Client: An isoleucine on a loop of my target, the type III secretion regulator GrlR from Propionispira, sits nestled among my nanobody's side chains.

The target sequence is: MEKSLWSVDFHSHDLSFGSGIVAFIENTVVGGDLSFYYVGTYSEKNDELSATVTITQFSPGISVFGQLKECTVIITGKRENSKISFSGYVDQHPELEVVAYMEKLTNI

The starting nanobody is: QVQLVESGGGLVQAGGSLRLSCAASGRTFGLQLGGWFRQAPGKEREFVAVVTWSGGWTDYAHSVKGRFTISRDNAKNTVYLQMNSLKPEDTAVYYCAVLRRNDYGGNEEYWGQGTQVTVSS

Structure prediction before any mutation:
Amino acid sequence: MEKSLWSVDFHSHDLSFGSGIVAFIENTVVGGDLSFYYVGTYSEKNDELSATVTITQFSPGISVFGQLKECTVIITGKRENSKISFSGYVDQHPELEVVAYMEKLTNI
Amino acid sequence: QVQLVESGGGLVQAGGSLRLSCAASGRTFGLQLGGWFRQAPGKEREFVAVVTWSGGWTDYAHSVKGRFTISRDNAKNTVYLQMNSLKPEDTAVYYCAVLRRNDYGGNEEYWGQGTQVTVSS
């Protein structure tokens, strides 16, 4: 996958997590929003992506992850041109399903 | 803007129960989470419990799981904390918090002023 910067919208059926920015750099995915930063790895086969991303709270306060200041999301997605849809779950709380919609902003 | 008012704190003997209430007022549309935190003297504020505004998901600190129950009444914009089997180590100021999603997709966090809970041995 090309080095690139993407917008991301996170949500679940019960929660809207918010919006952030994500960069894909070789096998690494990094990003953040107002309350959390993300660091993980991804792989791509054809147009399918798999990622394991650690999300860490850097702004103290009430969190969609409850007691956890750090959690891991396990997600898979499909890329269609400049858009990616991811779905998966929070490893520590598998009942929390995660959907992320991403749109490419620029190459880097 | 959202204002939060906690009530229900007080003095109770070990083994007793209290129910805390947190009433939200003002711009209460878009509430996502309600929760409780507590702070004992000389300690950092710690997480106690959280509930989604839909009621579909809750989480608790290990130290209170099985003894405390968080709930909400959306018609009253109120979050509750039922505290049973209270211990002296539960003594703290309890703070209500809510997370609200604004019209622009951003998240806003609001806090109450706190209510004292004192558990005597």

Consultant: That is the target's I62, numbering each chain sequentially rather than by an antibody scheme. The site also includes the rest of that loop, a strand around F17, and a patch around L96. All structures and outcomes here are computed, with no lab measurement behind them.

Client: With S54D and D59Y in CDR2, is the nanobody predicted to bind more tightly?

Consultant: No, far less tightly. The binder's S54 has no steady contact, while its D59 rests on the target's G66 and hydrogen-bonds to the Q67 backbone. The variant has no reliable placement, and the pair doesn't isolate either change.

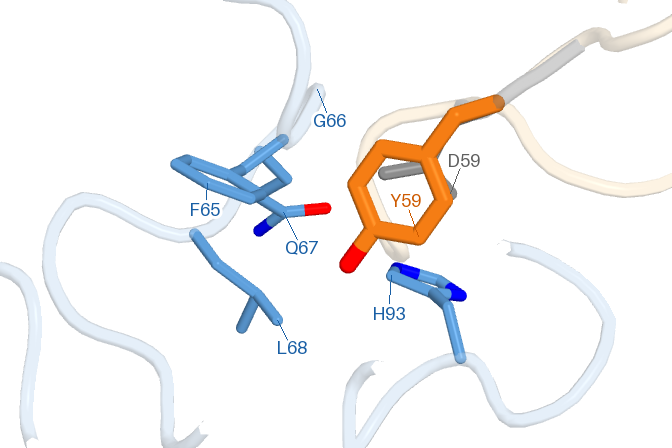
D59Y is overlaid on the earlier pose near the target's G66 and Q67, with the old side chain gray, the new one orange and target residues blue. Here and below, any dashes link polar atoms that lie close in one sampled model; only those that persist from model to model count as bonds in the text.

Client: Judge W57S with E109M: does predicted binding drop?

Consultant: Yes, sharply, with no trustworthy pose. In CDR2, W57 covers the target's V64, F65, G66 and L96 and hydrogen-bonds to E95. In CDR3, E109 lies against the target's G61 and I62, hydrogen-bonding to the I62 backbone. Either loss could matter.

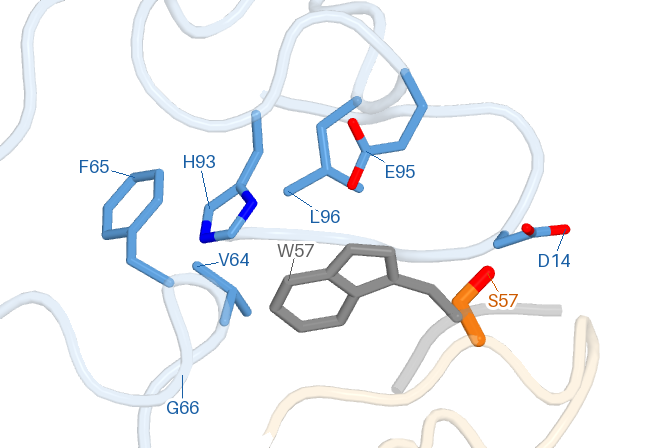
W57S is overlaid on the earlier pose beside the target's F65, E95 and L96.

Client: Is T52Y with N107M an improvement?

Consultant: Yes, a predicted improvement, and this design becomes the current lead. In CDR2, T52 touches only the target's L15; tyrosine also reaches F17 and L96 and hydrogen-bonds to the V64 backbone. In CDR3, M107 trades asparagine's hydrogen bond to the F17 backbone for packing against that residue. Elsewhere, the binder's W111 meets I62, while its V50 leaves I62 and its L33 leaves I62 and S63. Fuller coverage of a greasy patch may explain the gain, but the credit belongs to the pair.

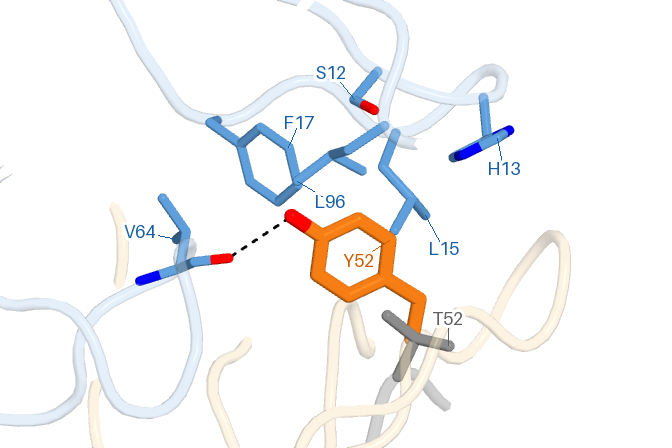
T52Y is shown among the target's L15, F17, V64 and L96.

Client: Should V98S, in CDR3, bind more tightly than the current lead?

Consultant: No, the prediction is far weaker, with no settled pose. V98 only grazes the target's I62, so contacts don't explain this. Valine may support the nanobody's own fold.

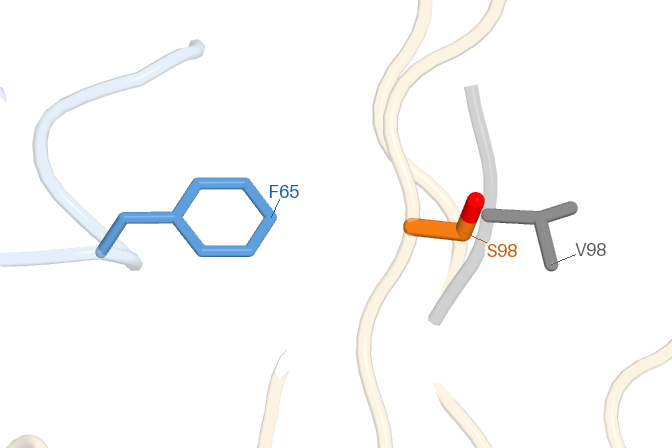
V98S is shown with the target's F65.

Client: Does expected binding fall with E109F?

Consultant: Yes, steeply, and the placement becomes uncertain. Phenylalanine cannot reproduce glutamate's hydrogen bond to the target's I62 backbone, and extra hydrophobic surface apparently doesn't compensate.

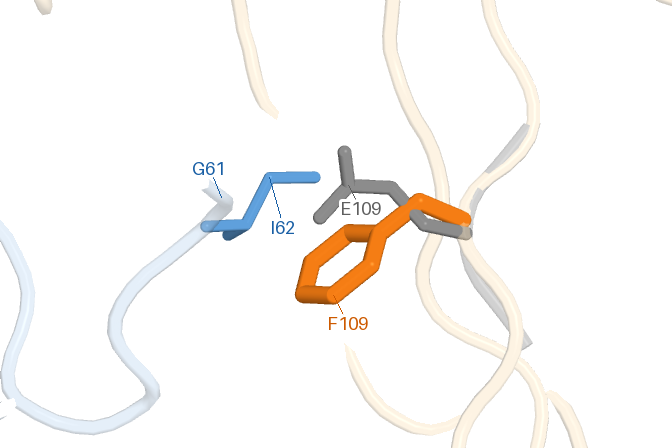
E109F is overlaid on the earlier pose beside the target's G61 and I62.

Client: Does D59Y alone improve on the current lead?

Consultant: No, it's a large predicted step backward, without a convincing pose. Aspartate fits against the target's G66 while bonding to the Q67 backbone; a long aromatic side chain probably cannot do both.

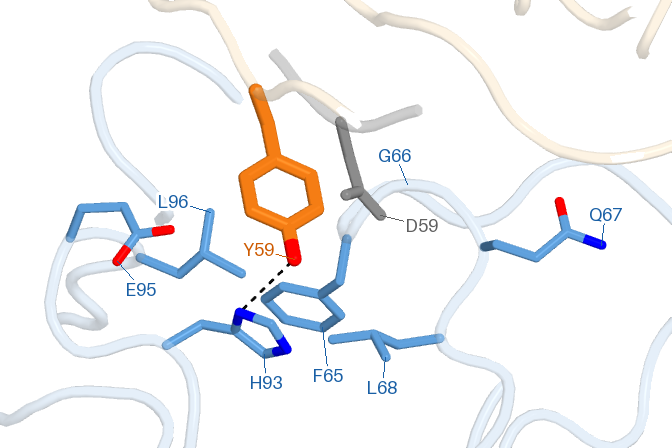
D59Y is shown near the target's G66, Q67 and L68.

Client: Would Y52R with L99F bind more tightly?

Consultant: No, far less tightly in the prediction, which finds no dependable arrangement. Arginine brings charge where Y52 meets the target's hydrophobic L15, F17 and L96. Phenylalanine adds bulk where L99, in CDR3, presses on I62. Either could be responsible.

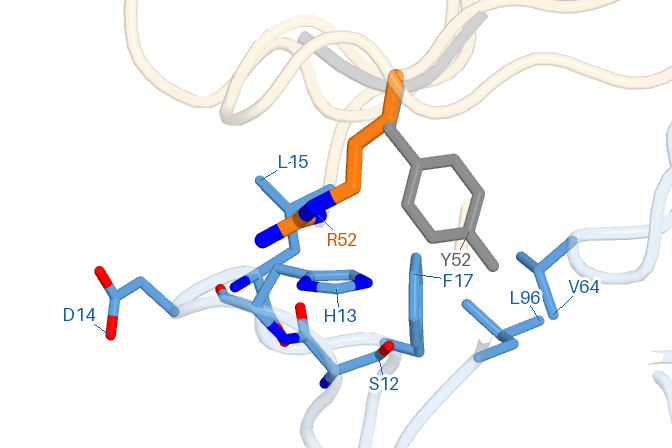
Y52R is overlaid on the earlier pose among the target's L15, F17 and L96.

Client: Judge Q32S with M107F: does modelled binding drop?

Consultant: Yes, heavily, leaving the pose in doubt. In CDR1, Q32 touches the target's L15 and hydrogen-bonds to the S16 backbone, while M107 leans on F17. Serine shortens one side chain and phenylalanine stiffens the other, but their effects can't be separated.

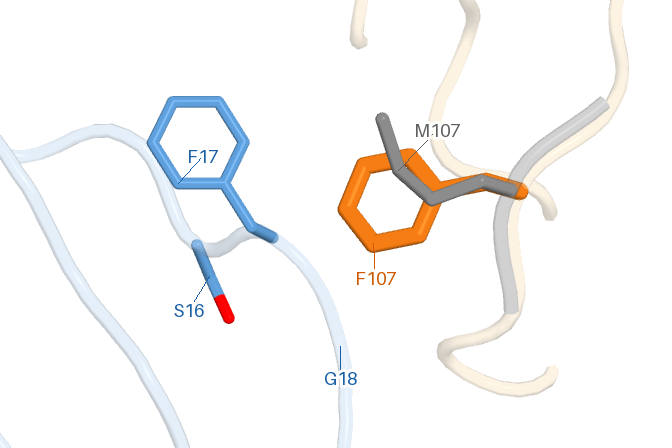
M107F is overlaid on the earlier pose beside the target's S16, F17 and G18.

Client: Is E109M by itself an improvement?

Consultant: No, it's a major predicted setback, with no clear docking position. Methionine is near glutamate in size, yet fares like phenylalanine. That suggests the polar bond to the target's I62 backbone matters more than filling the space.

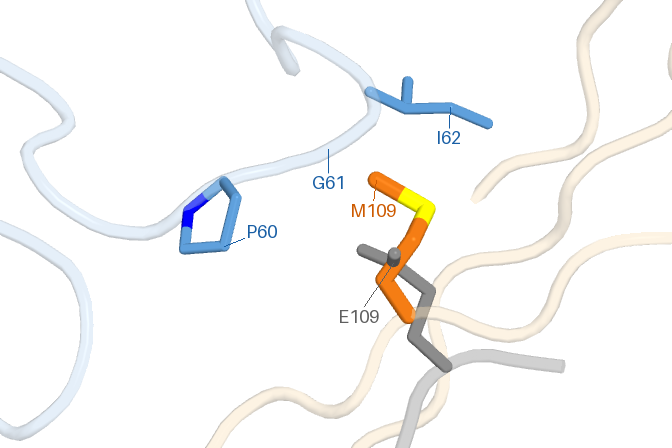
E109M is shown beside the target's P60, G61 and I62.

Client: Is Y52W expected to bind more tightly?

Consultant: No, much less tightly, and no firm pose emerges. Tryptophan stays aromatic but is broader and lacks the hydroxyl, so it may neither fit among the target's L15, F17 and L96 nor preserve the V64 backbone bond.

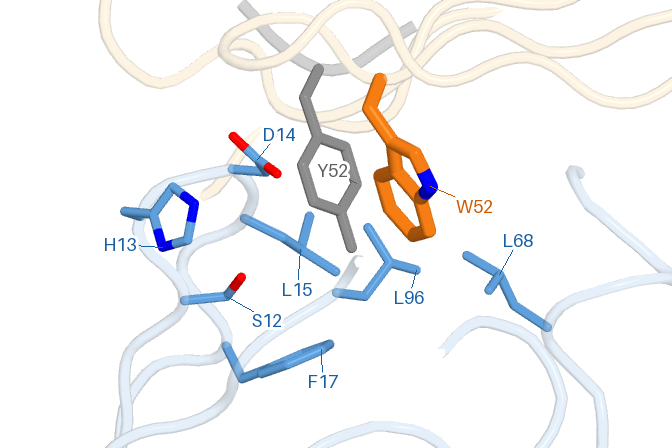
Y52W is shown among the target's L15, F17 and L96.

Client: Does predicted binding drop with W57N?

Consultant: Yes, severely, and the complex is poorly defined. In the current lead, W57 spans the target's F65, G66, H93, E95 and L96, hydrogen-bonding to E95. Asparagine can donate a hydrogen bond too, but is probably too small to cover that surface.

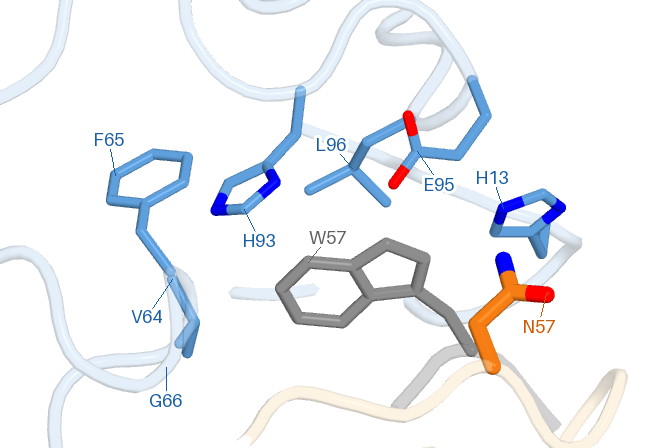
W57N is overlaid on the earlier pose near the target's F65, H93, E95 and L96.

Client: Is L33R with L99I a step forward?

Consultant: No, it's predicted to be a long step backward, lacking a credible pose. L33, in CDR1, contacts the target's V64, and L99 contacts I62. Arginine puts charge by a hydrophobic residue and isoleucine shifts a branch point; neither is isolated here.

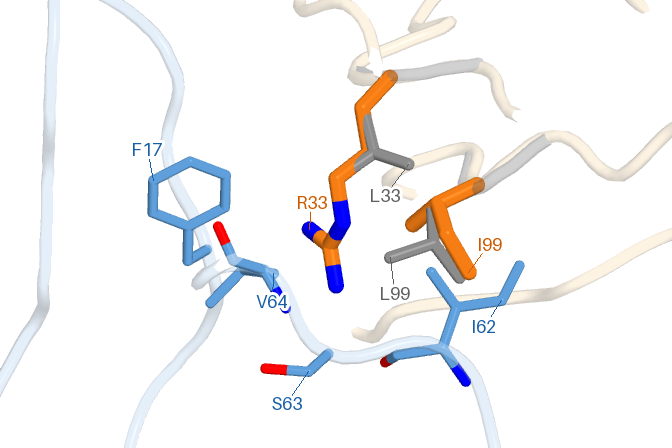
L33R and L99I are overlaid on the earlier pose near the target's I62 and V64.

Client: Should D59Q bind more tightly than the current lead?

Consultant: No, it's computed to bind far less tightly, with its position unresolved. Glutamine is polar, but longer and uncharged. Taken with tyrosine, this suggests the bond to the target's Q67 backbone needs aspartate's short reach, its charge, or both.

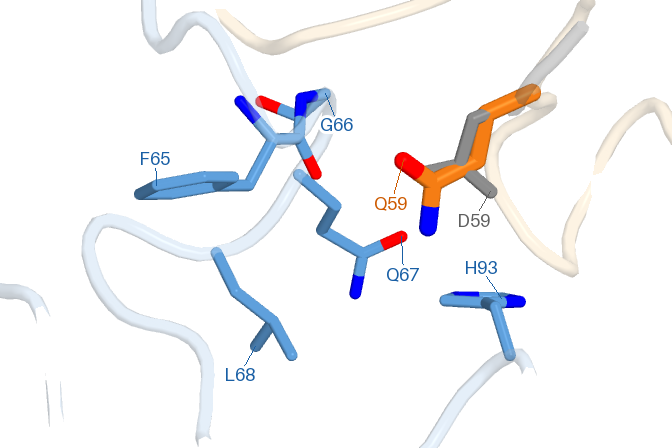
D59Q is shown near the target's G66 and Q67.

Client: Judge Y52W with S54I: does binding drop?

Consultant: Yes, predicted binding plunges, and no placement is persuasive. In the current lead, S54 touches the target's L15, which might suit isoleucine. But Y52W is already very unfavorable alone, so we learn only that S54I doesn't rescue it.

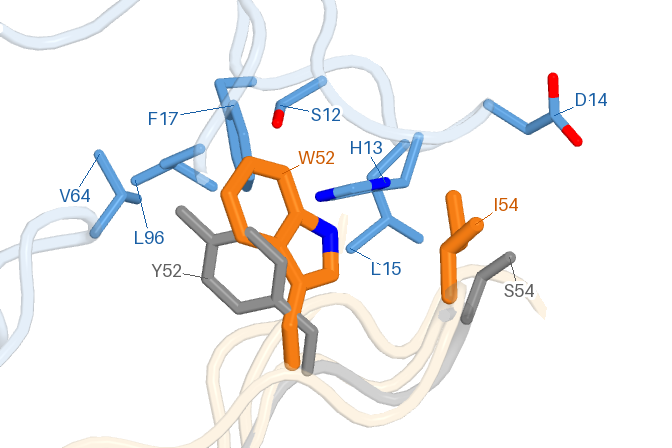
Y52W and S54I are overlaid on the earlier pose near the target's H13, L15 and F17.

Client: Is Q32T an improvement?

Consultant: Yes, a predicted improvement, and it joins T52Y and N107M in the current lead. Threonine gives up glutamine's contact with the target's L15 and bond to the S16 backbone, and sits against F17 instead. The binder's G105 also gains a backbone-to-backbone hydrogen bond with the target's S19. A compact, branched side chain may let the nanobody settle better along this strand.

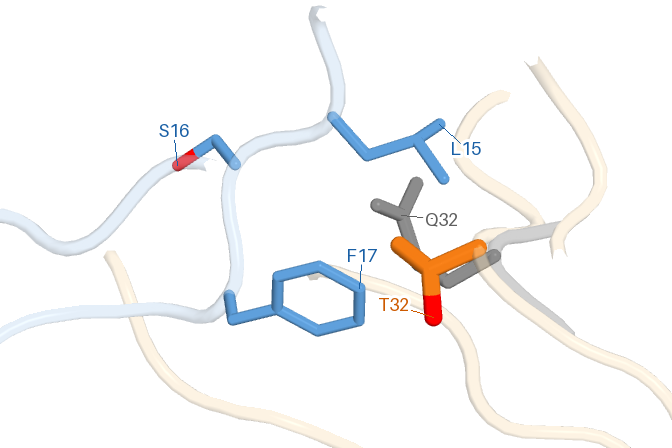
Q32T is shown beside the target's L15, S16 and F17.

Client: Would T32Y bind more tightly than that design?

Consultant: No, far less tightly, by prediction. Tyrosine contacts the target's L15 and V64 instead of F17. The binder's D59 gains a hydrogen bond to Q67 and its L99 reaches V64, but its Y52 loses L15 and F17, and its F47 loses G66. The added ring seems to crowd Y52 out of place.

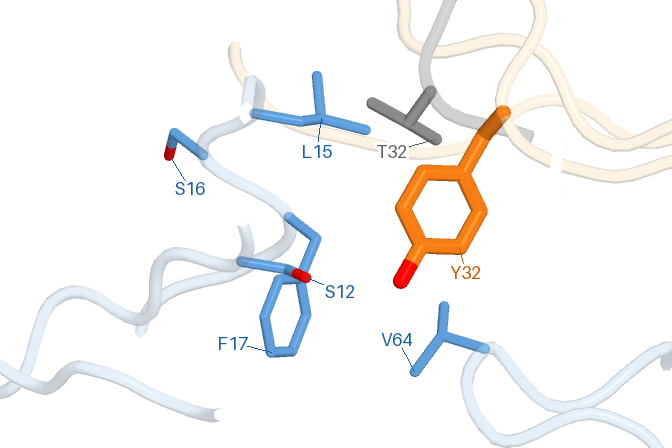
T32Y is shown among the target's L15, F17 and V64.

Client: Which design is best overall?

Consultant: The one carrying Q32T, T52Y and N107M. It is predicted to bind far better than the start, with a confidently modelled interface.

Its sequence is: QVQLVESGGGLVQAGGSLRLSCAASGRTFGLTLGGWFRQAPGKEREFVAVVYWSGGWTDYAHSVKGRFTISRDNAKNTVYLQMNSLKPEDTAVYYCAVLRRNDYGGMEEYWGQGTQVTVSS

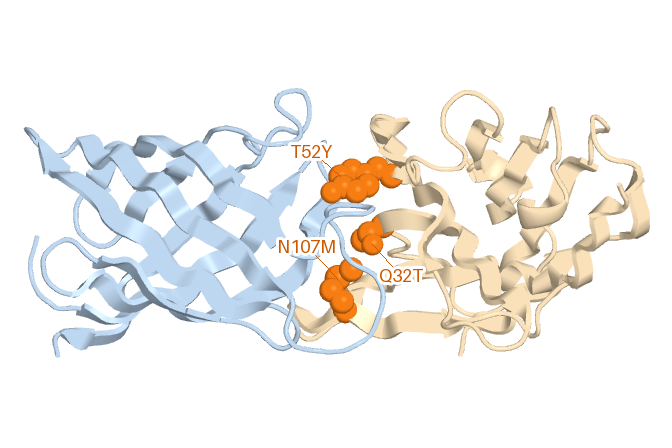
The final complex shows the target in pale blue, the binder in pale orange and the changed side chains as orange spheres.

Client: So what does this target want from a binder?

Consultant: The predictions favor snug hydrophobic packing held by specific hydrogen bonds. The target's I62 is surrounded by the binder's F37, A97, L99 and W111, and its F17 by compact T32, aromatic Y52 and flexible M107. Y52 also bonds to the V64 backbone, while W57 provides a broad ring over F65 and L96 and a bond to E95. Acidic D59 and E109 are favored against the Q67 and I62 backbones.

They disfavor large rings at binder positions 32 and 59, tryptophan at 52, shrinking W57, lengthening D59, hydrophobic replacements for E109, and serine at 98, even though V98 hardly meets the target.